# Antibody Fv variants against a bacterial Dabb family protein

The target is a bacterial Dabb family protein: MITHIVFFKLVESSPEIVQAVQEMLLSMQGKIPQLLHLEVGVDLVKSDRSYDLALVTRFASLGDLQTYQLHPYHAETVVPFVKKIAKSSVTVDYENK

The starting Fv, numbered sequentially along each chain, is: VH: QVQLVQSGAEVKKPGASVKVSCKAFGYTFTFYVLHWVRQAPGQGLEWVGWIMLISGITNYAQKFQGRVTMTRDTSISTAYMELSRLRSDDTAVYYCAREDFPNEDKPADDYWGQGTMVTVSS VL: DIQMTQSPSSVSASVGDRVTIACRASQSFYLTLNWYQQRPGKAPQLLIYAASNLKSGVPSRFSGSGSGTDFTLTINSLQPEDFATYYCQQDFVMRWTFGGGTKLEIK

Predicted structure:
Amino acid sequence: MITHIVFFKLVESSPEIVQAVQEMLLSMQGKIPQLLHLEVGVDLVKSDRSYDLALVTRFASLGDLQTYQLHPYHAETVVPFVKKIAKSSVTVDYENK
Amino acid sequence: QVQLVQSGAEVKKPGASVKVSCKAFGYTFTFYVLHWVRQAPGQGLEWVGWIMLISGITNYAQKFQGRVTMTRDTSISTAYMELSRLRSDDTAVYYCAREDFPNEDKPADDYWGQGTMVTVSS
Amino acid sequence: DIQMTQSPSSVSASVGDRVTIACRASQSFYLTLNWYQQRPGKAPQLLIYAASNLKSGVPSRFSGSGSGTDFTLTINSLQPEDFATYYCQQDFVMRWTFGGGTKLEIK
Repeated sequence: MITHIVFFKLVESSPEIVQAVQEMLLSMQGKIPQLLHLEVGVDLVKSDRSYDLALVTRFASLGDLQTYQLHPYHAETVVPFVKKIAKSSVTVDYENK
Repeated sequence: QVQLVQSGAEVKKPGASVKVSCKAFGYTFTFYVLHWVRQAPGQGLEWVGWIMLISGITNYAQKFQGRVTMTRDTSISTAYMELSRLRSDDTAVYYCAREDFPNEDKPADDYWGQGTMVTVSS
Repeated sequence: DIQMTQSPSSVSASVGDRVTIACRASQSFYLTLNWYQQRPGKAPQLLIYAASNLKSGVPSRFSGSGSGTDFTLTINSLQPEDFATYYCQQDFVMRWTFGGGTKLEIK
């Protein structure tokens, strides 16, 4: 089991924009067969080190993670939308025991 | 054969509301963000706002906050823009436009609707 | 709110001329600059995206350059079909601001 985590820092973090990004990410639910778990959290603490949203996803293998990344809905809809709003993102990928 | 087809011209009195429709053809409607832009006669282009068609979430230009409502009906691939409390300076052609993402190998000539003339006169 | 200053507001030119249109953004923070062409009675059409990238099918006589707050559209060897109005457009987190436009007329 592979866990893929992404933190997004937005150019603008107004409630409407944060909700739009969260809903765009959640819209992948049921559209990508390899996506075994989908969670999108909005940061509560708002510290100097905080990002604005967290995406937590799980896949059966690194191959399935790659298939997810290349999936047309992800690549042509989700990624371009988020890229218009996100200032930066960071990621961690790890294997569950 | 991407195409956006808008509703016909409207004539309204000050204080009324207008609802313009934009029907999409040739692509998956909910995959995109739709913008609305207006142009008063002899004037430049003015952005009104956008709607995320999958969820219905909107973002409006400050000038239109409180007067504009953008909606959609995904079952018929149609978006709507409603502008209330009309004034004479709302007279314009109103366009819908699809957010233009890197998939530009499609014909260029169908990313904007043909425009809807809204005339506000007393 | 945010202004895009576009100059000149109009220009008269002949077929074969080189024309340069300028656009200045009020701020450079996290923006994308695009260029649109609008023929009379028609909807605008995207010409150049992200300052310098020609949209597919746009003739190579069109070029865009610039960064920060200062951008230019250049048309080399003007053709009859190029007589139109040109708009720069700032895209800031999908919020759009258009320049005032440049009307390109036949001399």

All structures and changes in binding described here are computed predictions, not laboratory measurements.

## The light-chain loops and CDR-H2

Light F29->L makes a poorer predicted binder than the starting design, which remains the incumbent. Light F29, in CDR-L1, has no consistent contact with the target, yet the leucine variant cannot be placed with confidence. The contacts do not explain this, though the ring may support the shape of its own loop.

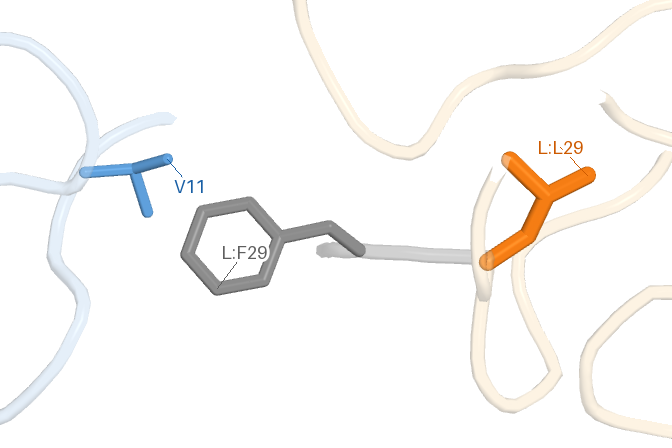
Light F29->L is laid onto the earlier design's pose near target V11, with the old side chain gray, the new one orange and the target residue blue. These views use one predicted model apiece and draw its polar contacts as dashes; the text goes by what most predictions agree on, which may be fewer bonds.

Light M94->V, in CDR-L3, also gives a poorer predicted binder. The methionine lies against target F81, K84 and I85, whereas valine leaves the binding mode uncertain. A short, branched side chain probably cannot reach this largely hydrophobic patch.

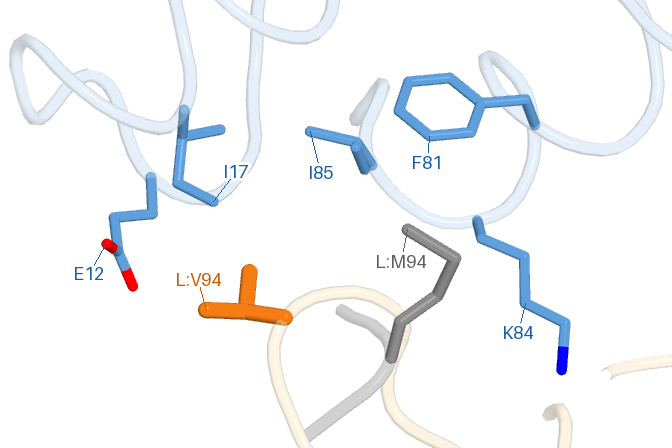
Light M94->V is overlaid on the earlier pose, with target E12, I17, F81, K84 and I85.

With heavy I57->H in CDR-H2, the Fv is a poorer predicted binder. Isoleucine rests on a target helix at Q19, A20 and E23, and the histidine variant has no reliable placement. A polar ring may fit that surface less well than an aliphatic side chain.

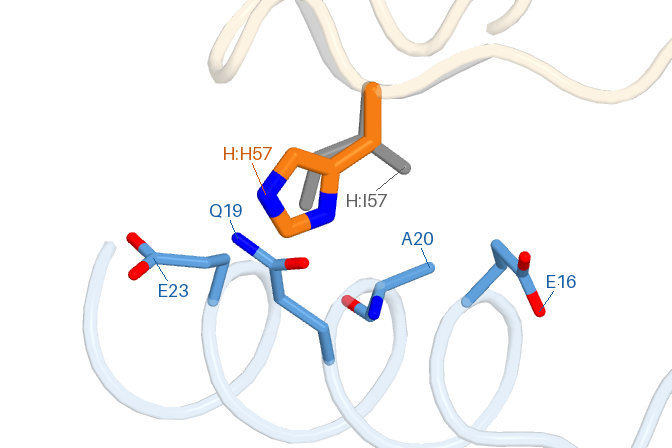
Heavy I57->H is overlaid on the earlier pose beside target E16, Q19, A20 and E23.

## CDR-H1 and target Y73

Heavy F31->D produces a far better predicted binder and becomes the incumbent. Both side chains touch target Y73, so the direct contacts leave the size of the gain unexplained. A small polar residue plausibly suits this site, near target K31, better than a bulky hydrophobic one.

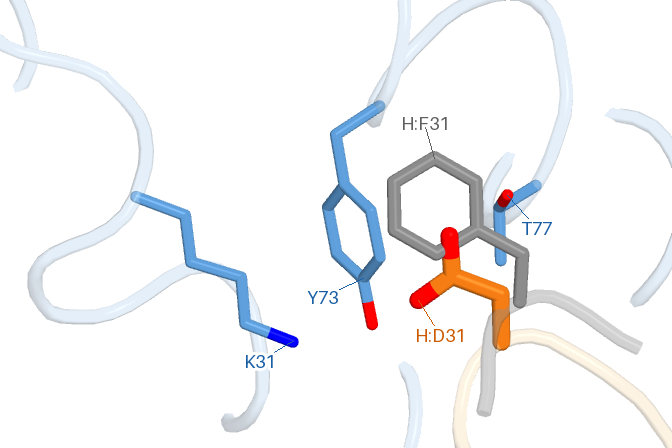
Heavy F31->D is shown with target K31, Y73 and T77.

Heavy D31->N leaves predicted binding about the same, and aspartate stays. Asparagine keeps the contact with target Y73 and adds T77, while heavy K106 loses a salt bridge to target E76. These changes may offset each other, and a negative charge at heavy 31 seems dispensable in this background.

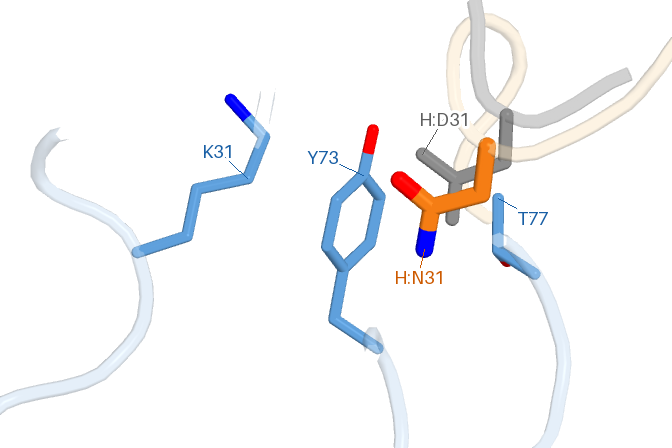
Heavy D31->N appears beside target K31, Y73 and T77.

## CDR-L3 and the heavy-chain aromatics

The light V93->Y variant is a far poorer predicted binder. Valine sits against target V11 and I85, and tyrosine touches both as well as K84. However, light Y30 loses contact with target K87, and the bridge from heavy K106 to target E76 disappears. The large ring may push the surrounding interface out of position.

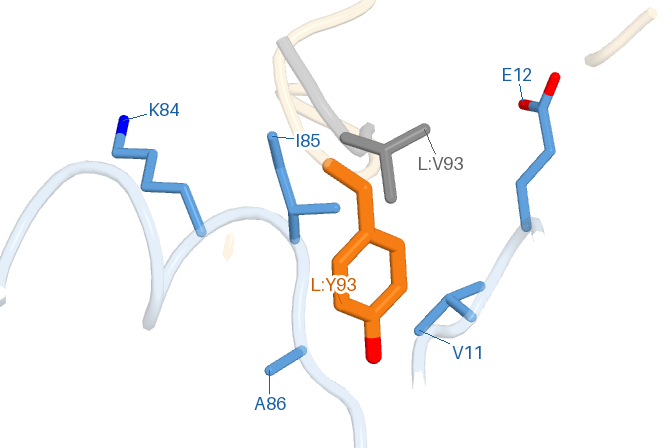
Light V93->Y is drawn among target V11, E12, K84, I85 and A86.

Light M94->L yields a comparable predicted binder, so the incumbent keeps methionine. Leucine retains the contacts with target F81 and K84 and adds I85, although heavy K106 loses its bridge to target E76. Read alongside the valine variant, this suggests that the position needs a hydrophobic side chain with enough reach.

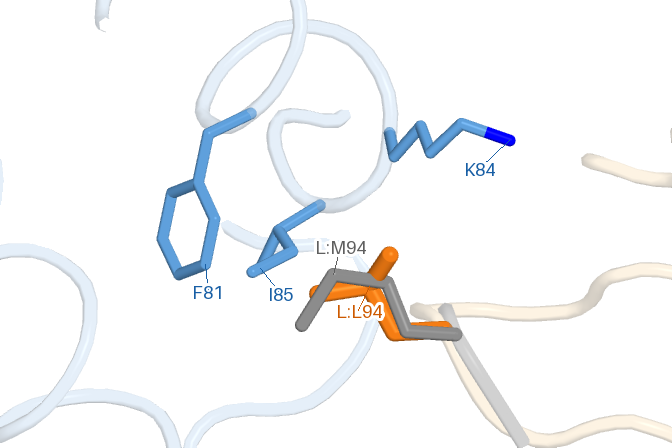
Light M94->L is shown against target F81, K84 and I85.

A far poorer predicted binder results from heavy W50->M in CDR-H2. The tryptophan only grazes target I17 and A20, yet with methionine no dependable complex is modelled. Such slight contact hardly accounts for the loss, so the indole may matter more as a support for neighbouring loops.

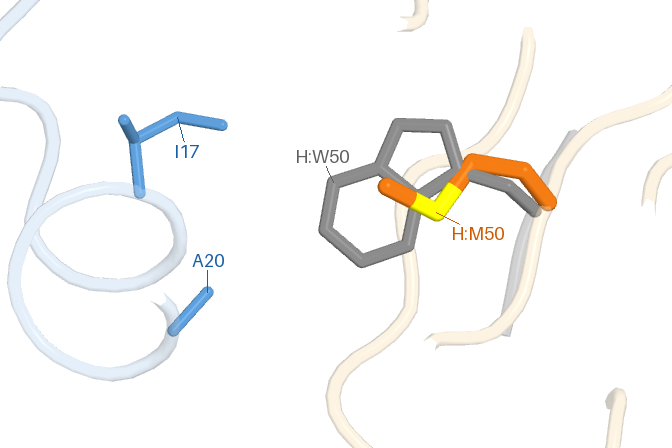
Heavy W50->M is superimposed on the earlier pose near target I17 and A20.

Heavy F101->W, in CDR-H3, makes little difference to predicted binding and is not kept. Phenylalanine covers target P80 and F81, and tryptophan extends to K84 as well. The site appears to have room for a larger ring without rewarding it.

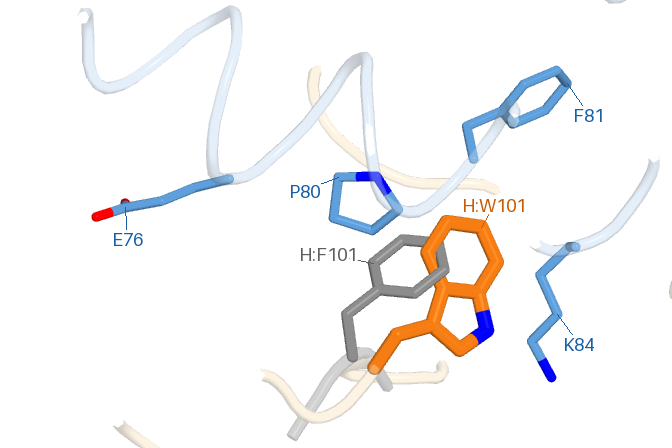
Heavy F101->W appears with target E76, P80, F81 and K84.

After light D91->Y, the Fv is a far poorer predicted binder. The aspartate lies against target K84 and forms a salt bridge with it, while the tyrosine variant has no well-defined position on the target. The lost charge pair is a likely cause, though added bulk may contribute.

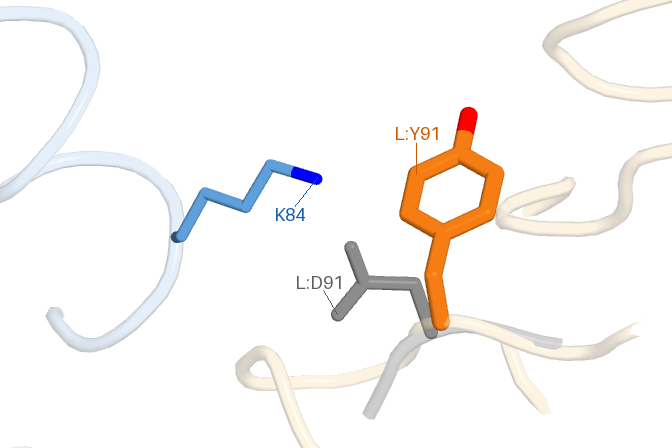
Light D91->Y is laid onto the earlier pose next to target K84.

## CDR-H1 and CDR-H2 along the target helices

Heavy V33->F, in CDR-H1, gives a better predicted binder and joins heavy D31 in the incumbent. Both the old and new side chains contact target F81. The larger aromatic residue probably fills the space beside that ring more completely.

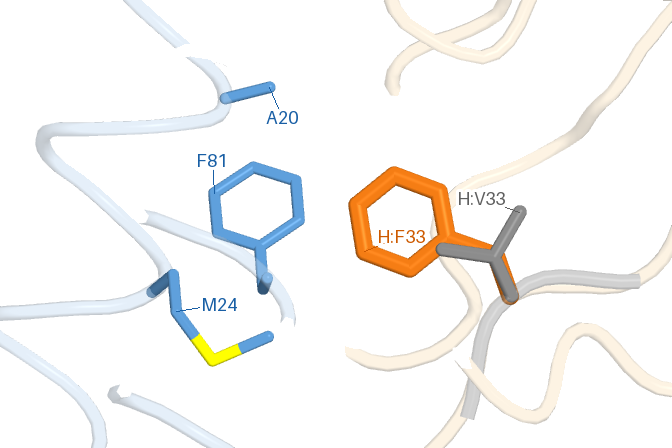
Heavy V33->F is shown with target A20, M24 and F81.

Against this incumbent, heavy D31->G is a far poorer predicted binder. With heavy F33 present, the aspartate forms a salt bridge to target K31 as well as touching Y73. Glycine has no side chain for either role and may also loosen the loop, and the variant cannot be reliably positioned.

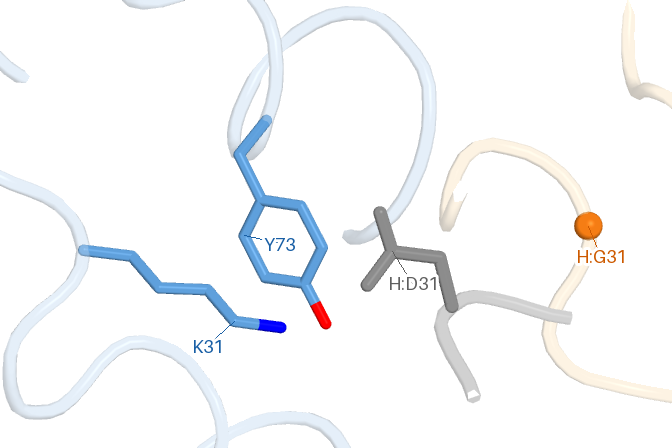
Heavy D31->G is overlaid on the earlier pose with target K31 and Y73.

The CDR-H2 replacement heavy S55->T makes a far poorer predicted binder. Serine and threonine both touch target E23, but elsewhere light D91 no longer nestles against target K84. The local contact does not explain so large an effect, although the extra methyl group could shift how the Fv sits.

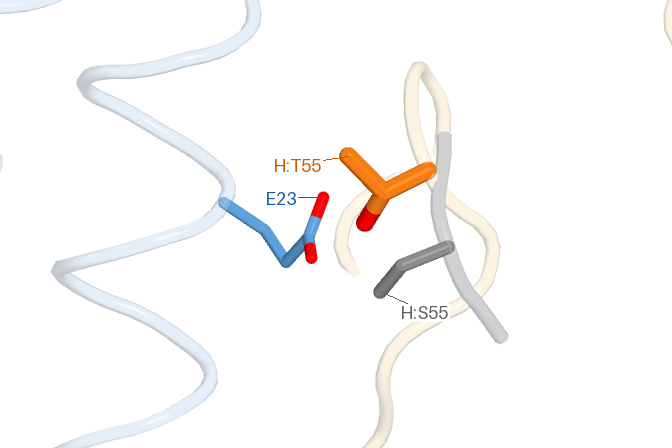
Heavy S55->T is drawn beside target E23.

Heavy D31->S is likewise a far poorer predicted binder. Serine gives up the bridge to target K31 and only brushes Y73 and T77, and light D91 loses its close fit against target K84. Since asparagine is tolerated in the earlier background, serine and glycine may fall short in reach as well as charge.

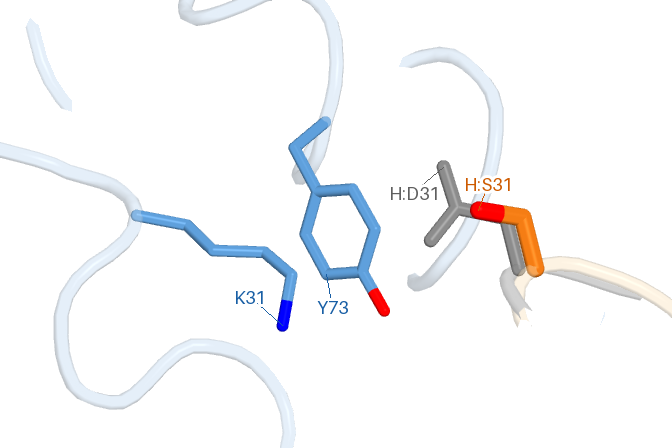
Heavy D31->S is shown near target K31 and Y73.

## CDR-L3 and the target loop at V11 and E12

With light R95->A, the variant is a poorer predicted binder. Arginine forms a salt bridge with target E12, whereas alanine makes no lasting contact. Light V93 now touches target E12, but heavy D31 loses its bridge to target K31. The new contact apparently does not make up for the lost charge pairing.

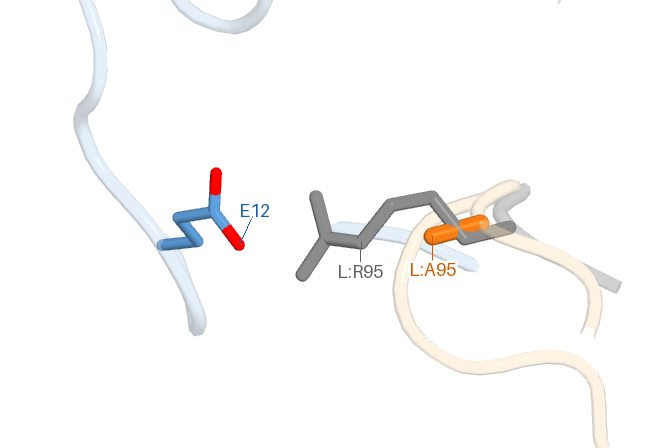
Light R95->A appears next to target E12.

Light F92->Y gives a better predicted binder and is carried forward. Either ring rests on target V11, so the contacts do not reveal the reason. The hydroxyl may suit a partly exposed position while the ring preserves the hydrophobic contact.

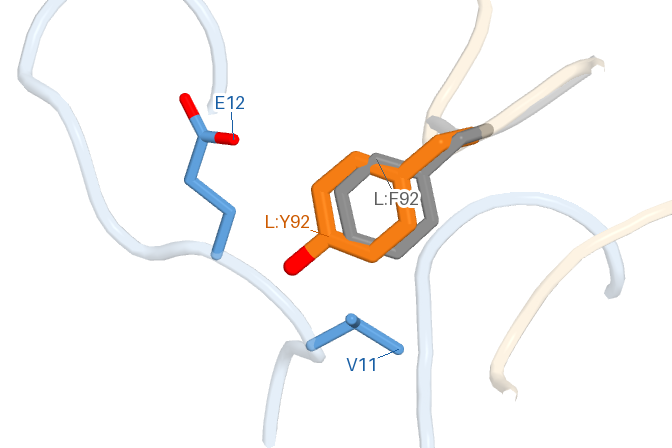
Light F92->Y is shown with target V11 and E12.

## The interface as a whole

The best design combines heavy F31->D, heavy V33->F and light F92->Y. It is a far better predicted binder than the start, and its interface is modelled with confidence.

Its sequence is: VH: QVQLVQSGAEVKKPGASVKVSCKAFGYTFTDYFLHWVRQAPGQGLEWVGWIMLISGITNYAQKFQGRVTMTRDTSISTAYMELSRLRSDDTAVYYCAREDFPNEDKPADDYWGQGTMVTVSS VL: DIQMTQSPSSVSASVGDRVTIACRASQSFYLTLNWYQQRPGKAPQLLIYAASNLKSGVPSRFSGSGSGTDFTLTINSLQPEDFATYYCQQDYVMRWTFGGGTKLEIK

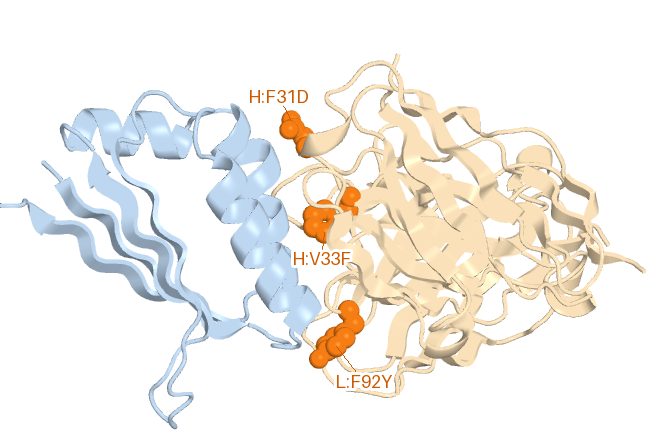
The whole final complex shows the target in pale blue and the binder in pale orange, with side chains that differ from the start as orange spheres.

The predictions favor a binder that covers the target's hydrophobic patch at P80, F81 and I85. They prefer phenylalanine to valine at heavy 33, and accept phenylalanine or tryptophan at heavy 101 and methionine or leucine at light 94. Around target V11, they favor tyrosine at light 92 and a compact valine at light 93, with light Y30 also in contact. Heavy M52, S55 and I57 line the target helix from Q19 to M24, where a small serine at heavy 55 and an aliphatic residue at heavy 57 fare better than the alternatives tried.

The favored design also pairs the target's charges. Light D91 and heavy E99 meet target K84, light R95 is preferred to alanine near target E12, and heavy D105 meets target K83, though heavy E99 and D105 are untested by replacement. Heavy 31 is best served by a polar side chain of aspartate's size, which can reach target Y73 and pair with K31.

The predictions argue against extra bulk at light 93 or heavy 55, valine at light 94, histidine at heavy 57, and a phenyl ring or a very short residue at heavy 31. They also disfavor giving up the charged residues at light 91 and 95, or trading the aromatics at heavy 50 and light 29 for smaller side chains, even though those rings make little or no contact with the target.